Mutating an antibody Fv against a helix-turn-helix protein

The target, a helix-turn-helix protein from Bacillota: MNKNYIQIIRELREDNDYTQQQIAEKLGTSQTMYARYERGASELPIRHLIALSKLYGVSTDYILGLSKSK

The starting antibody Fv: VH: EVQLVESGGGLVQPGGSLKLSCAASGFTISDHFIHWVRQASGKGLEWVGRIKTKADGSATAYAASMRGRLTISRDDSKNTAFLQMNSLKSDDTAMYYCVILEDFILDQWGQGTLVTVSS VL: DIVMTQSPLSLSVTPGEPASISCRSSQSFHPKRKHQLLEWYLQKPGQSPQPLIYLASFRASGVPDRFSGSGSGTDFTLKIIRVEAEDAGTYYCMQSTQISYTFGQGTRLEIK

Predicted starting complex, target first:
Amino acid sequence: MNKNYIQIIRELREDNDYTQQQIAEKLGTSQTMYARYERGASELPIRHLIALSKLYGVSTDYILGLSKSK
Amino acid sequence: EVQLVESGGGLVQPGGSLKLSCAASGFTISDHFIHWVRQASGKGLEWVGRIKTKADGSATAYAASMRGRLTISRDDSKNTAFLQMNSLKSDDTAMYYCVILEDFILDQWGQGTLVTVSS
Amino acid sequence: DIVMTQSPLSLSVTPGEPASISCRSSQSFHPKRKHQLLEWYLQKPGQSPQPLIYLASFRASGVPDRFSGSGSGTDFTLKIIRVEAEDAGTYYCMQSTQISYTFGQGTRLEIK
């Protein structure tokens, strides 16, 4: 996956006033694992990409860095 | 097949204690938060609490009404979570479900185990 | 705790007709977030609850497109455009914006 999504999901989370713990809880995963997604130590699963797209109201292409349009 | 199976329900007298189990199959609970939800007969659903993963220190949260009487725990080596209930009252009579939250919804529910608190 | 109030508490619908269930929260969810952490669950008679809607408006996996959710702030709605016999049961909304998570009191849907 394109590593630009790492910066994009962090920025979306911070812009919406979520902590890593809050997002991890809602995805049903550990904060430790979510932190690994945000630093590129583990790849974000597609199911979580889709869930985050819906949470933030942006396209998956925006998260992946394939489009500048939300 | 992904399943959650609750057990340990039964009849108990007021003031008694009971420990419920939530055994998972088809996936490992080590990466999941385990939630408990209850439902008194003919009544609505009530969220009871949840336990985070071991990686998060197995931190718990409880509904305000349950504070001090319940303890949620987990044993990842047995792929099982637990709900310890103490000082039981008649209004704790309910079906107790364990549930997995995934991607913003309580997705996988167990079948429930019935707790009856009666003299 | 955020109190969730459903109306009606019971309704009876002829197969093929629409149904609408309201859920109101005692306080607004985070007003600047795009989607609200509001869910809907269906409990069919004798069964465990099953997911229907999450983030106020998205259908859970396997849920027919005759179900839709909408709303924001304090007012949320579940609609069924053409009720079928299998839709009978009790519908619950739930907020997961903050601990404690709280359910509405439920709406029992009967099919005539």

The site centres on the target's helical E25, K26 and L27, flanked by loop residues Y18 and G28 to S30 and a helical face bearing R47, H48, A51, K54 and L55. Binder residues are marked HC (heavy chain) or LC (light chain) and numbered sequentially along each chain; unmarked residues are the target's. Every structure and effect on binding here is a computer prediction, and none has been measured. Each trial is compared with the working design, the best so far.

1. Does HC F104→Q + LC L55→W cost us anything in binding? Result: Yes, predicted binding falls sharply, and the model cannot place the antibody reliably. In the starting design, HC F104 in CDR-H3 lies against K26, L27, A51 and L55, while LC L55 in CDR-L2 touches K54 and L55. Polar glutamine probably suits this greasy patch poorly, and tryptophan may crowd it.

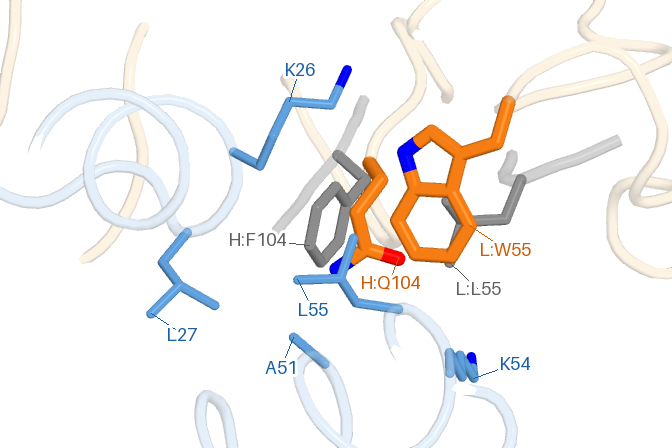
HC F104→Q + LC L55→W near K26, L27, A51, K54 and L55, with old side chains gray, new ones orange and target residues blue. Dashes in these pictures mark polar contacts in a single prediction; the text follows the consensus of the predictions, so the two can differ.

2. Would LC R33→H + LC H35→N help or hurt the interaction? Result: Help, by prediction, and both join the working design. In CDR-L1, the arginine touched Y18 and hydrogen-bonded to the N16 and D17 backbones. Histidine gives up D17 but adds a hydrogen bond to Y18. LC N35 bonds to the K54 backbone, where its predecessor only grazed the target. These compact polar groups may outweigh a lost contact between LC L37 and K26.

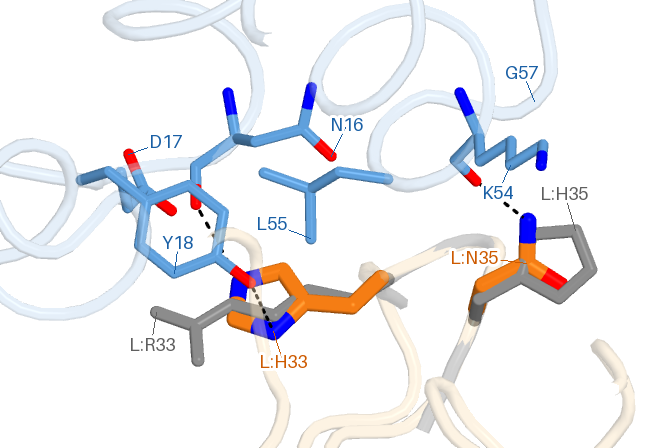
LC R33→H + LC H35→N near N16, D17, Y18 and K54.

3. Does LC H33→F + LC Y54→H + LC F58→N strengthen the binder's hold? Result: Yes, the predicted hold is stronger, and all three carry forward. LC F33 trades histidine's hydrogen bonds for contact with Y18, Q22, K26 and L55, plausibly burying more nonpolar surface. LC H54, in the framework, keeps a hydrogen bond to K54, and LC N58 in CDR-L2 still touches that lysine. LC N35 exchanges its backbone bond for contact with L55.

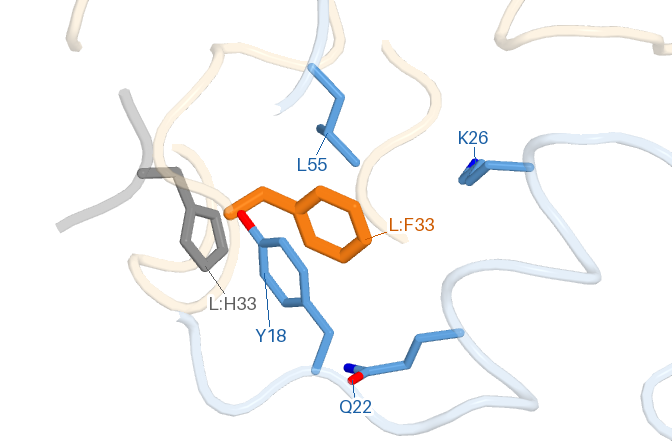
LC H33→F near Y18, Q22, K26 and L55, with the old binder laid onto the new pose.

4. In the model, does HC L101→V + LC F33→W + LC L37→F tighten or loosen the complex? Result: It loosens considerably, and the pose shifts. Shorter HC V101 in CDR-H3 loses leucine's contact with K26. LC W33 reaches D17 but leaves K26 and L55, while LC F37 extends its contacts from K26 to Y18 and L55. The larger rings may displace the antibody, since HC F33 also leaves E25 and T29.

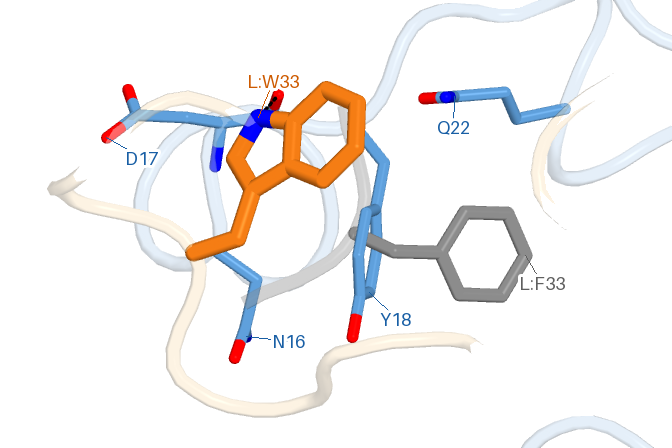
LC F33→W near D17, Y18 and Q22, with the old binder laid onto the new pose.

5. Is there a binding cost to HC R50→T + HC D56→S? Result: Yes, a large predicted one, and no dependable pose emerges. In the working design's CDR-H2, HC R50 forms a salt bridge with E25, and HC D56 touches S30 and hydrogen-bonds to the Q31 backbone. Short, neutral replacements presumably cannot reproduce those links.

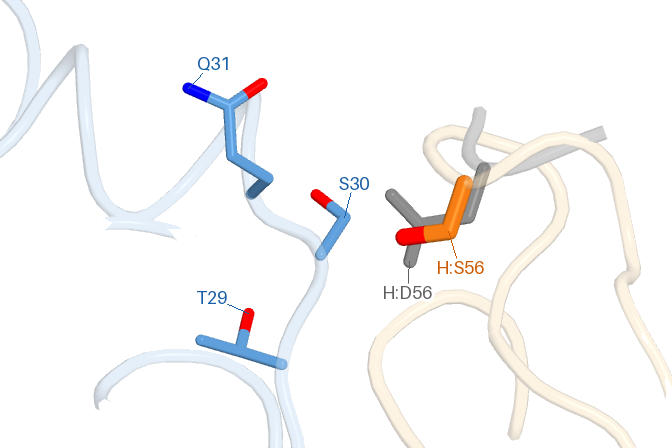
HC D56→S near T29, S30 and Q31, overlaid on the earlier pose.

6. Would HC F33→L + LC Y101→R help or hurt? Result: Hurt badly, the model predicts, leaving the placement uncertain. HC F33 in CDR-H1 had rested against E25 and T29, and LC Y101 in CDR-L3 had hydrogen-bonded to K26. Leucine lacks the flat ring, and arginine may bring a repelling charge close to the lysine.

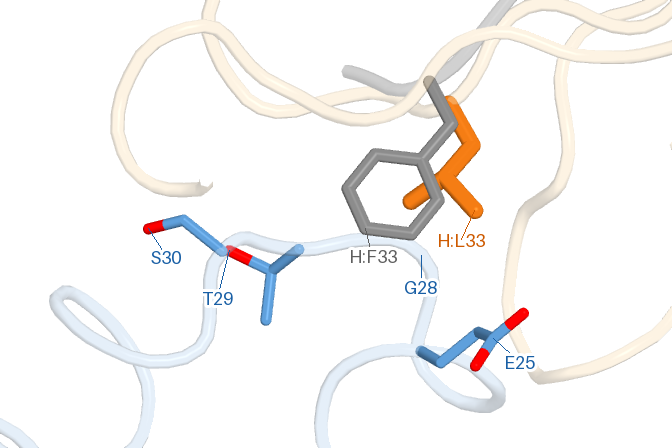
HC F33→L near E25, T29 and S30, overlaid on the earlier pose.

7. Does HC F33→L + HC T53→E strengthen the grip? Result: No, predicted binding is much weaker, without a trustworthy pose. The ring beside E25 and T29 goes again, and the small CDR-H2 threonine touching S30 becomes long and charged. Two setbacks sharing HC L33 cast suspicion on it without isolating it.

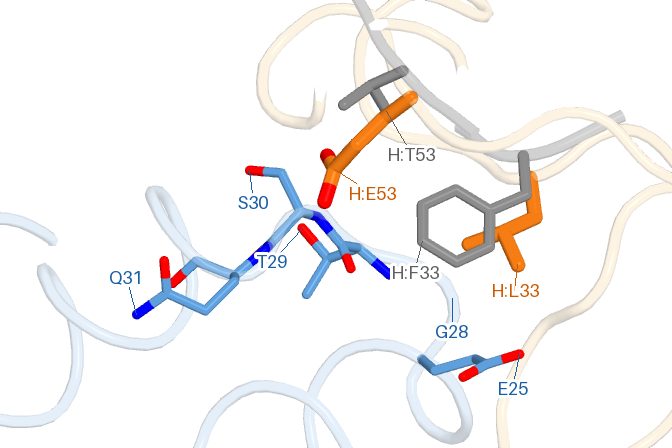
HC F33→L + HC T53→E near E25, T29 and S30, overlaid on the earlier pose.

8. Does LC N35→T + LC L55→N tighten or loosen the modelled complex? Result: It loosens greatly, and no clear arrangement is found. Both original residues touch the target's L55, and the leucine also meets K54. Asparagine at LC 55 probably gives poorer nonpolar cover, though the threonine may contribute too.

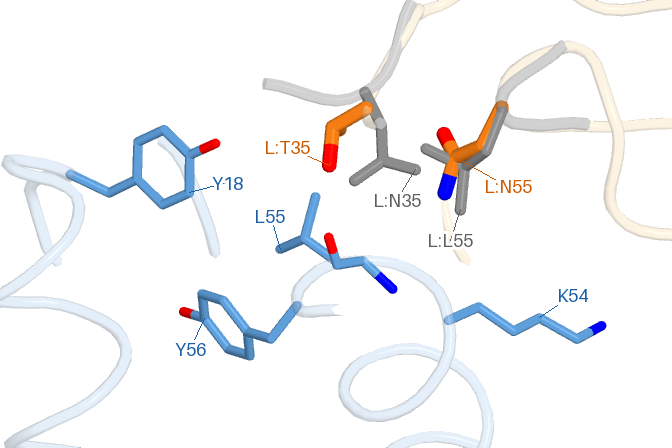
LC N35→T + LC L55→N near K54, L55 and Y56, overlaid on the earlier pose.

9. Do we give up any binding with HC E102→V + LC N58→T? Result: Yes, a great deal is predicted to go, along with a reliable pose. HC E102 in CDR-H3 had formed a salt bridge with R47, which valine cannot do. That seems a likelier cause than exchanging small polar residues beside K54.

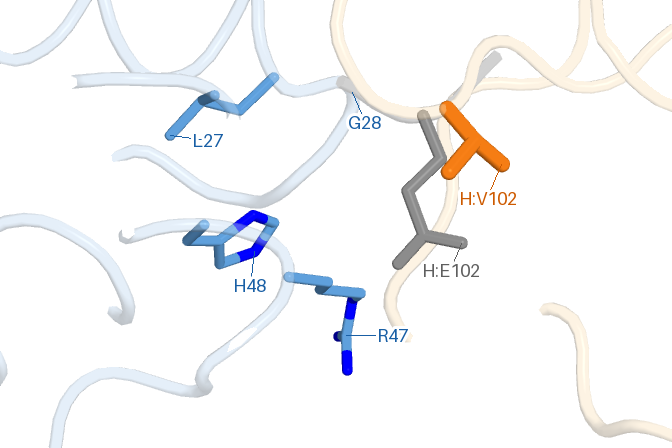
HC E102→V near L27, R47 and H48.

10. Would HC E102→M + LC F33→H + LC N58→F help or hurt? Result: Hurt, and heavily in the prediction. Methionine only brushes L27 and R47, the salt bridge is gone, and HC D103 loses its backbone bond to K26. LC H33 returns to N16 and Y18, and LC F58 touches K54. Both light-chain residues served in an earlier working design, so the missing charge is the chief suspect.

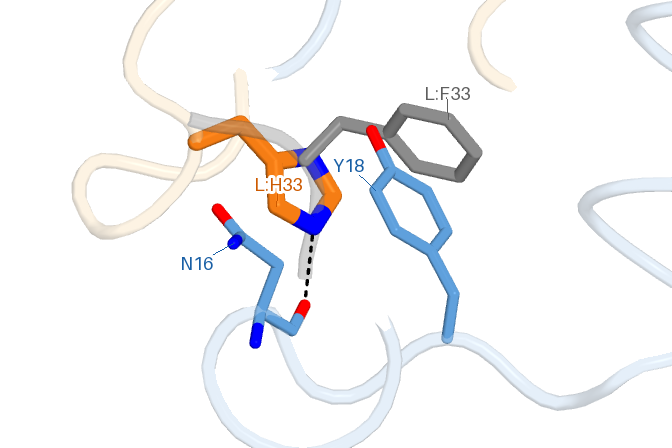
LC F33→H near N16 and Y18, with the old binder laid onto the new pose.

11. Does HC T53→L + HC D103→E + LC F33→R strengthen binding? Result: No, it is predicted to weaken severely, with the pose unresolved. HC D103 in CDR-H3 had paired its backbone with those of K26 and L27 and hydrogen-bonded to H48; a longer side chain may upset that fit. Leucine also adds bulk by S30, and arginine replaces the ring beside Y18.

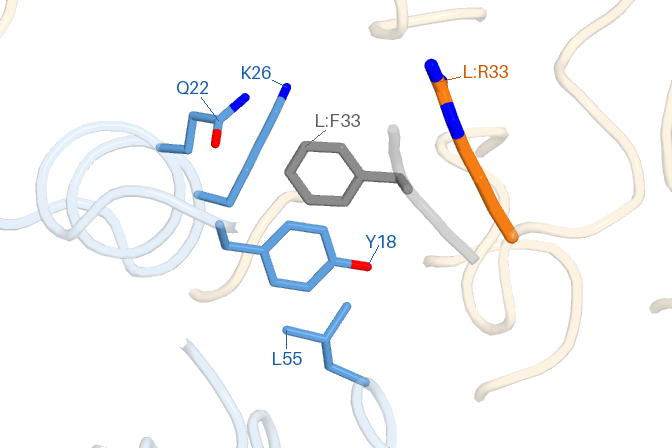
LC F33→R near Y18, Q22, K26 and L55, overlaid on the earlier pose.

12. Is the modelled complex tighter or looser with HC F33→P + HC D56→Y? Result: Far looser, with no convincing placement. Proline removes the ring against E25 and T29 and may distort CDR-H1. Tyrosine may be too large where aspartate approached S30 and the Q31 backbone.

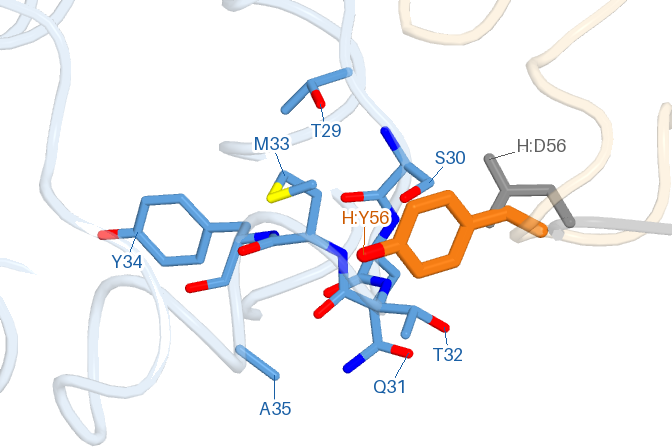
HC D56→Y near S30, Q31 and T32, overlaid on the earlier pose.

13. Does LC K34→P + LC H54→Y cost us any binding? Result: No, predicted binding improves, and both enter the working design. Proline rests against Y18, replacing lysine's backbone hydrogen bond to it. The restored tyrosine lies against K54, without histidine's hydrogen bond. LC N35 and LC R59 also lose contacts, so the contacts alone do not explain the gain; proline may stiffen CDR-L1 in a useful shape.

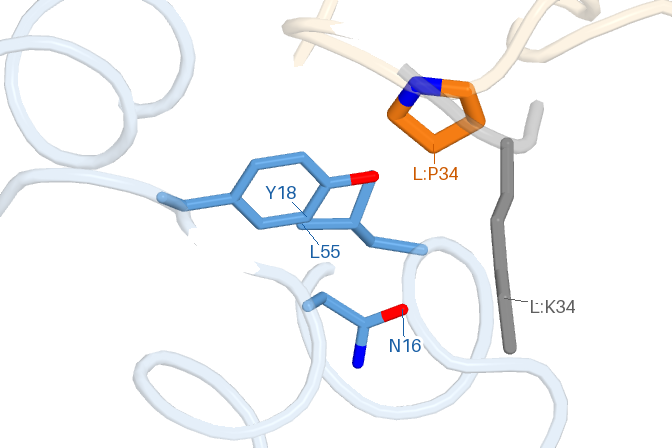
LC K34→P near N16, Y18 and L55.

14. Would HC L101→Q + LC F33→H help or hurt? Result: Hurt substantially, by prediction, and the pose becomes doubtful. HC L101 had touched K26, and LC F33 now had only Y18 as a partner. Both replacements are more polar, and may cover lysine's carbon chain and tyrosine's ring less well.

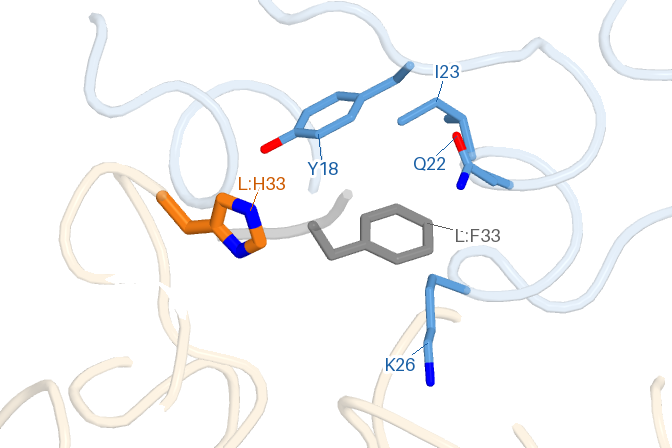
LC F33→H near Y18, Q22 and K26, overlaid on the earlier pose.

15. Does HC L101→Q + HC D103→E + LC N58→F strengthen the hold? Result: No, the predicted hold is far weaker. Glutamine leaves K26 for a hydrogen bond to the E25 backbone. HC E103 keeps the bond to H48 but loses the backbone pairing with K26 and L27, while LC F58 still meets K54. HC E102 loses its salt bridge and HC F104 its backbone bond, suggesting that CDR-H3 is unseated.

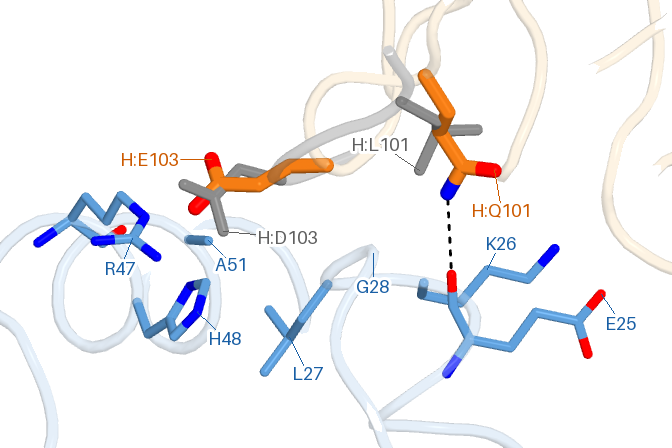
HC D103→E + HC L101→Q near E25, K26, L27 and H48.

16. In the model, does HC F33→G + LC L55→F tighten or loosen the complex? Result: It loosens markedly, and no credible pose remains. Glycine offers no side chain to E25 and T29, while phenylalanine may crowd the space leucine filled beside K54 and L55.

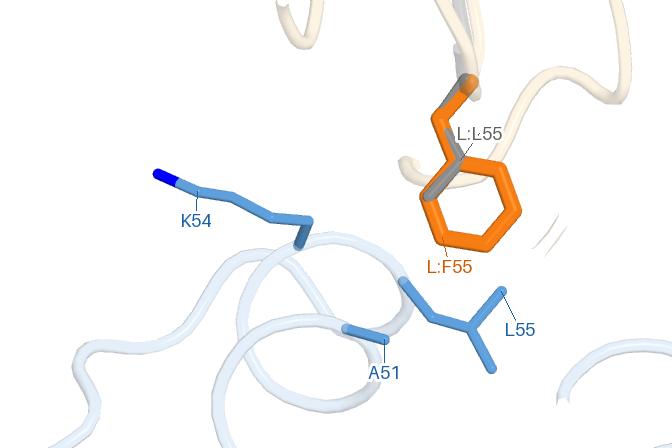
LC L55→F near A51, K54 and L55, overlaid on the earlier pose.

17. Does HC D103→E + LC F33→H carry a binding cost? Result: Yes, a steep predicted loss, with the placement unsettled. Glutamate again lengthens the residue that bonded to K26, L27 and H48, and histidine replaces the nonpolar ring against Y18. Either could contribute, although histidine was acceptable in trial 2.

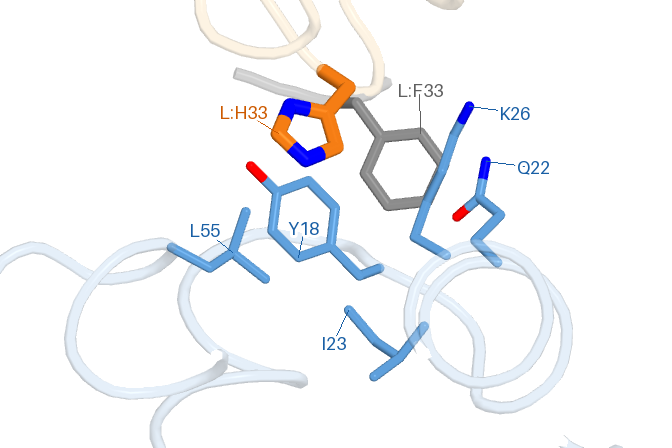
LC F33→H near Y18, Q22 and K26, overlaid on the earlier pose.

The best design comes from trial 13. It has a confidently modelled interface and is predicted to bind far better than the start, from which it differs by LC R33→F + LC K34→P + LC H35→N + LC F58→N.

Its sequence: VH: EVQLVESGGGLVQPGGSLKLSCAASGFTISDHFIHWVRQASGKGLEWVGRIKTKADGSATAYAASMRGRLTISRDDSKNTAFLQMNSLKSDDTAMYYCVILEDFILDQWGQGTLVTVSS VL: DIVMTQSPLSLSVTPGEPASISCRSSQSFHPKFPNQLLEWYLQKPGQSPQPLIYLASNRASGVPDRFSGSGSGTDFTLKIIRVEAEDAGTYYCMQSTQISYTFGQGTRLEIK

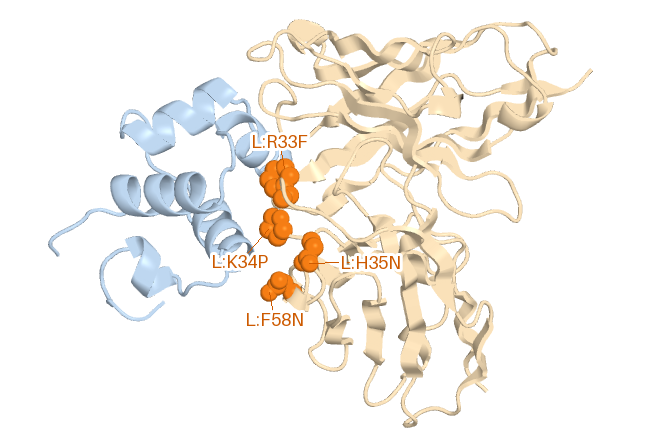
The final complex, target pale blue and binder pale orange, with side chains that differ from the start as orange spheres.

What does this target want? No mutation is tested alone, so these preferences are inferences. The predictions favor a CDR-H3 that pairs its backbone with K26 and L27, using short, acidic HC D103 at H48 and aromatic HC F104 over L27, A51 and L55. They favor opposite charges too: HC E102 at R47, and HC R50 and HC K52 at E25. K26 takes nonpolar contact from HC L101 and LC L37, and hydrogen bonds from LC S96 and LC Y101.

Around this core, the predictions favor the HC F33 ring against E25 and T29, compact HC D56 by S30 and Q31, nonpolar LC F33 and LC P34 against Y18, and LC Y54, medium-sized LC L55 and LC N58 around K54. They argue against removing the salt bridges, lengthening HC D103, giving up either heavy-chain ring, or making LC L55 bulkier or polar. The room for improvement appears in the light chain, in CDR-L1 and around CDR-L2.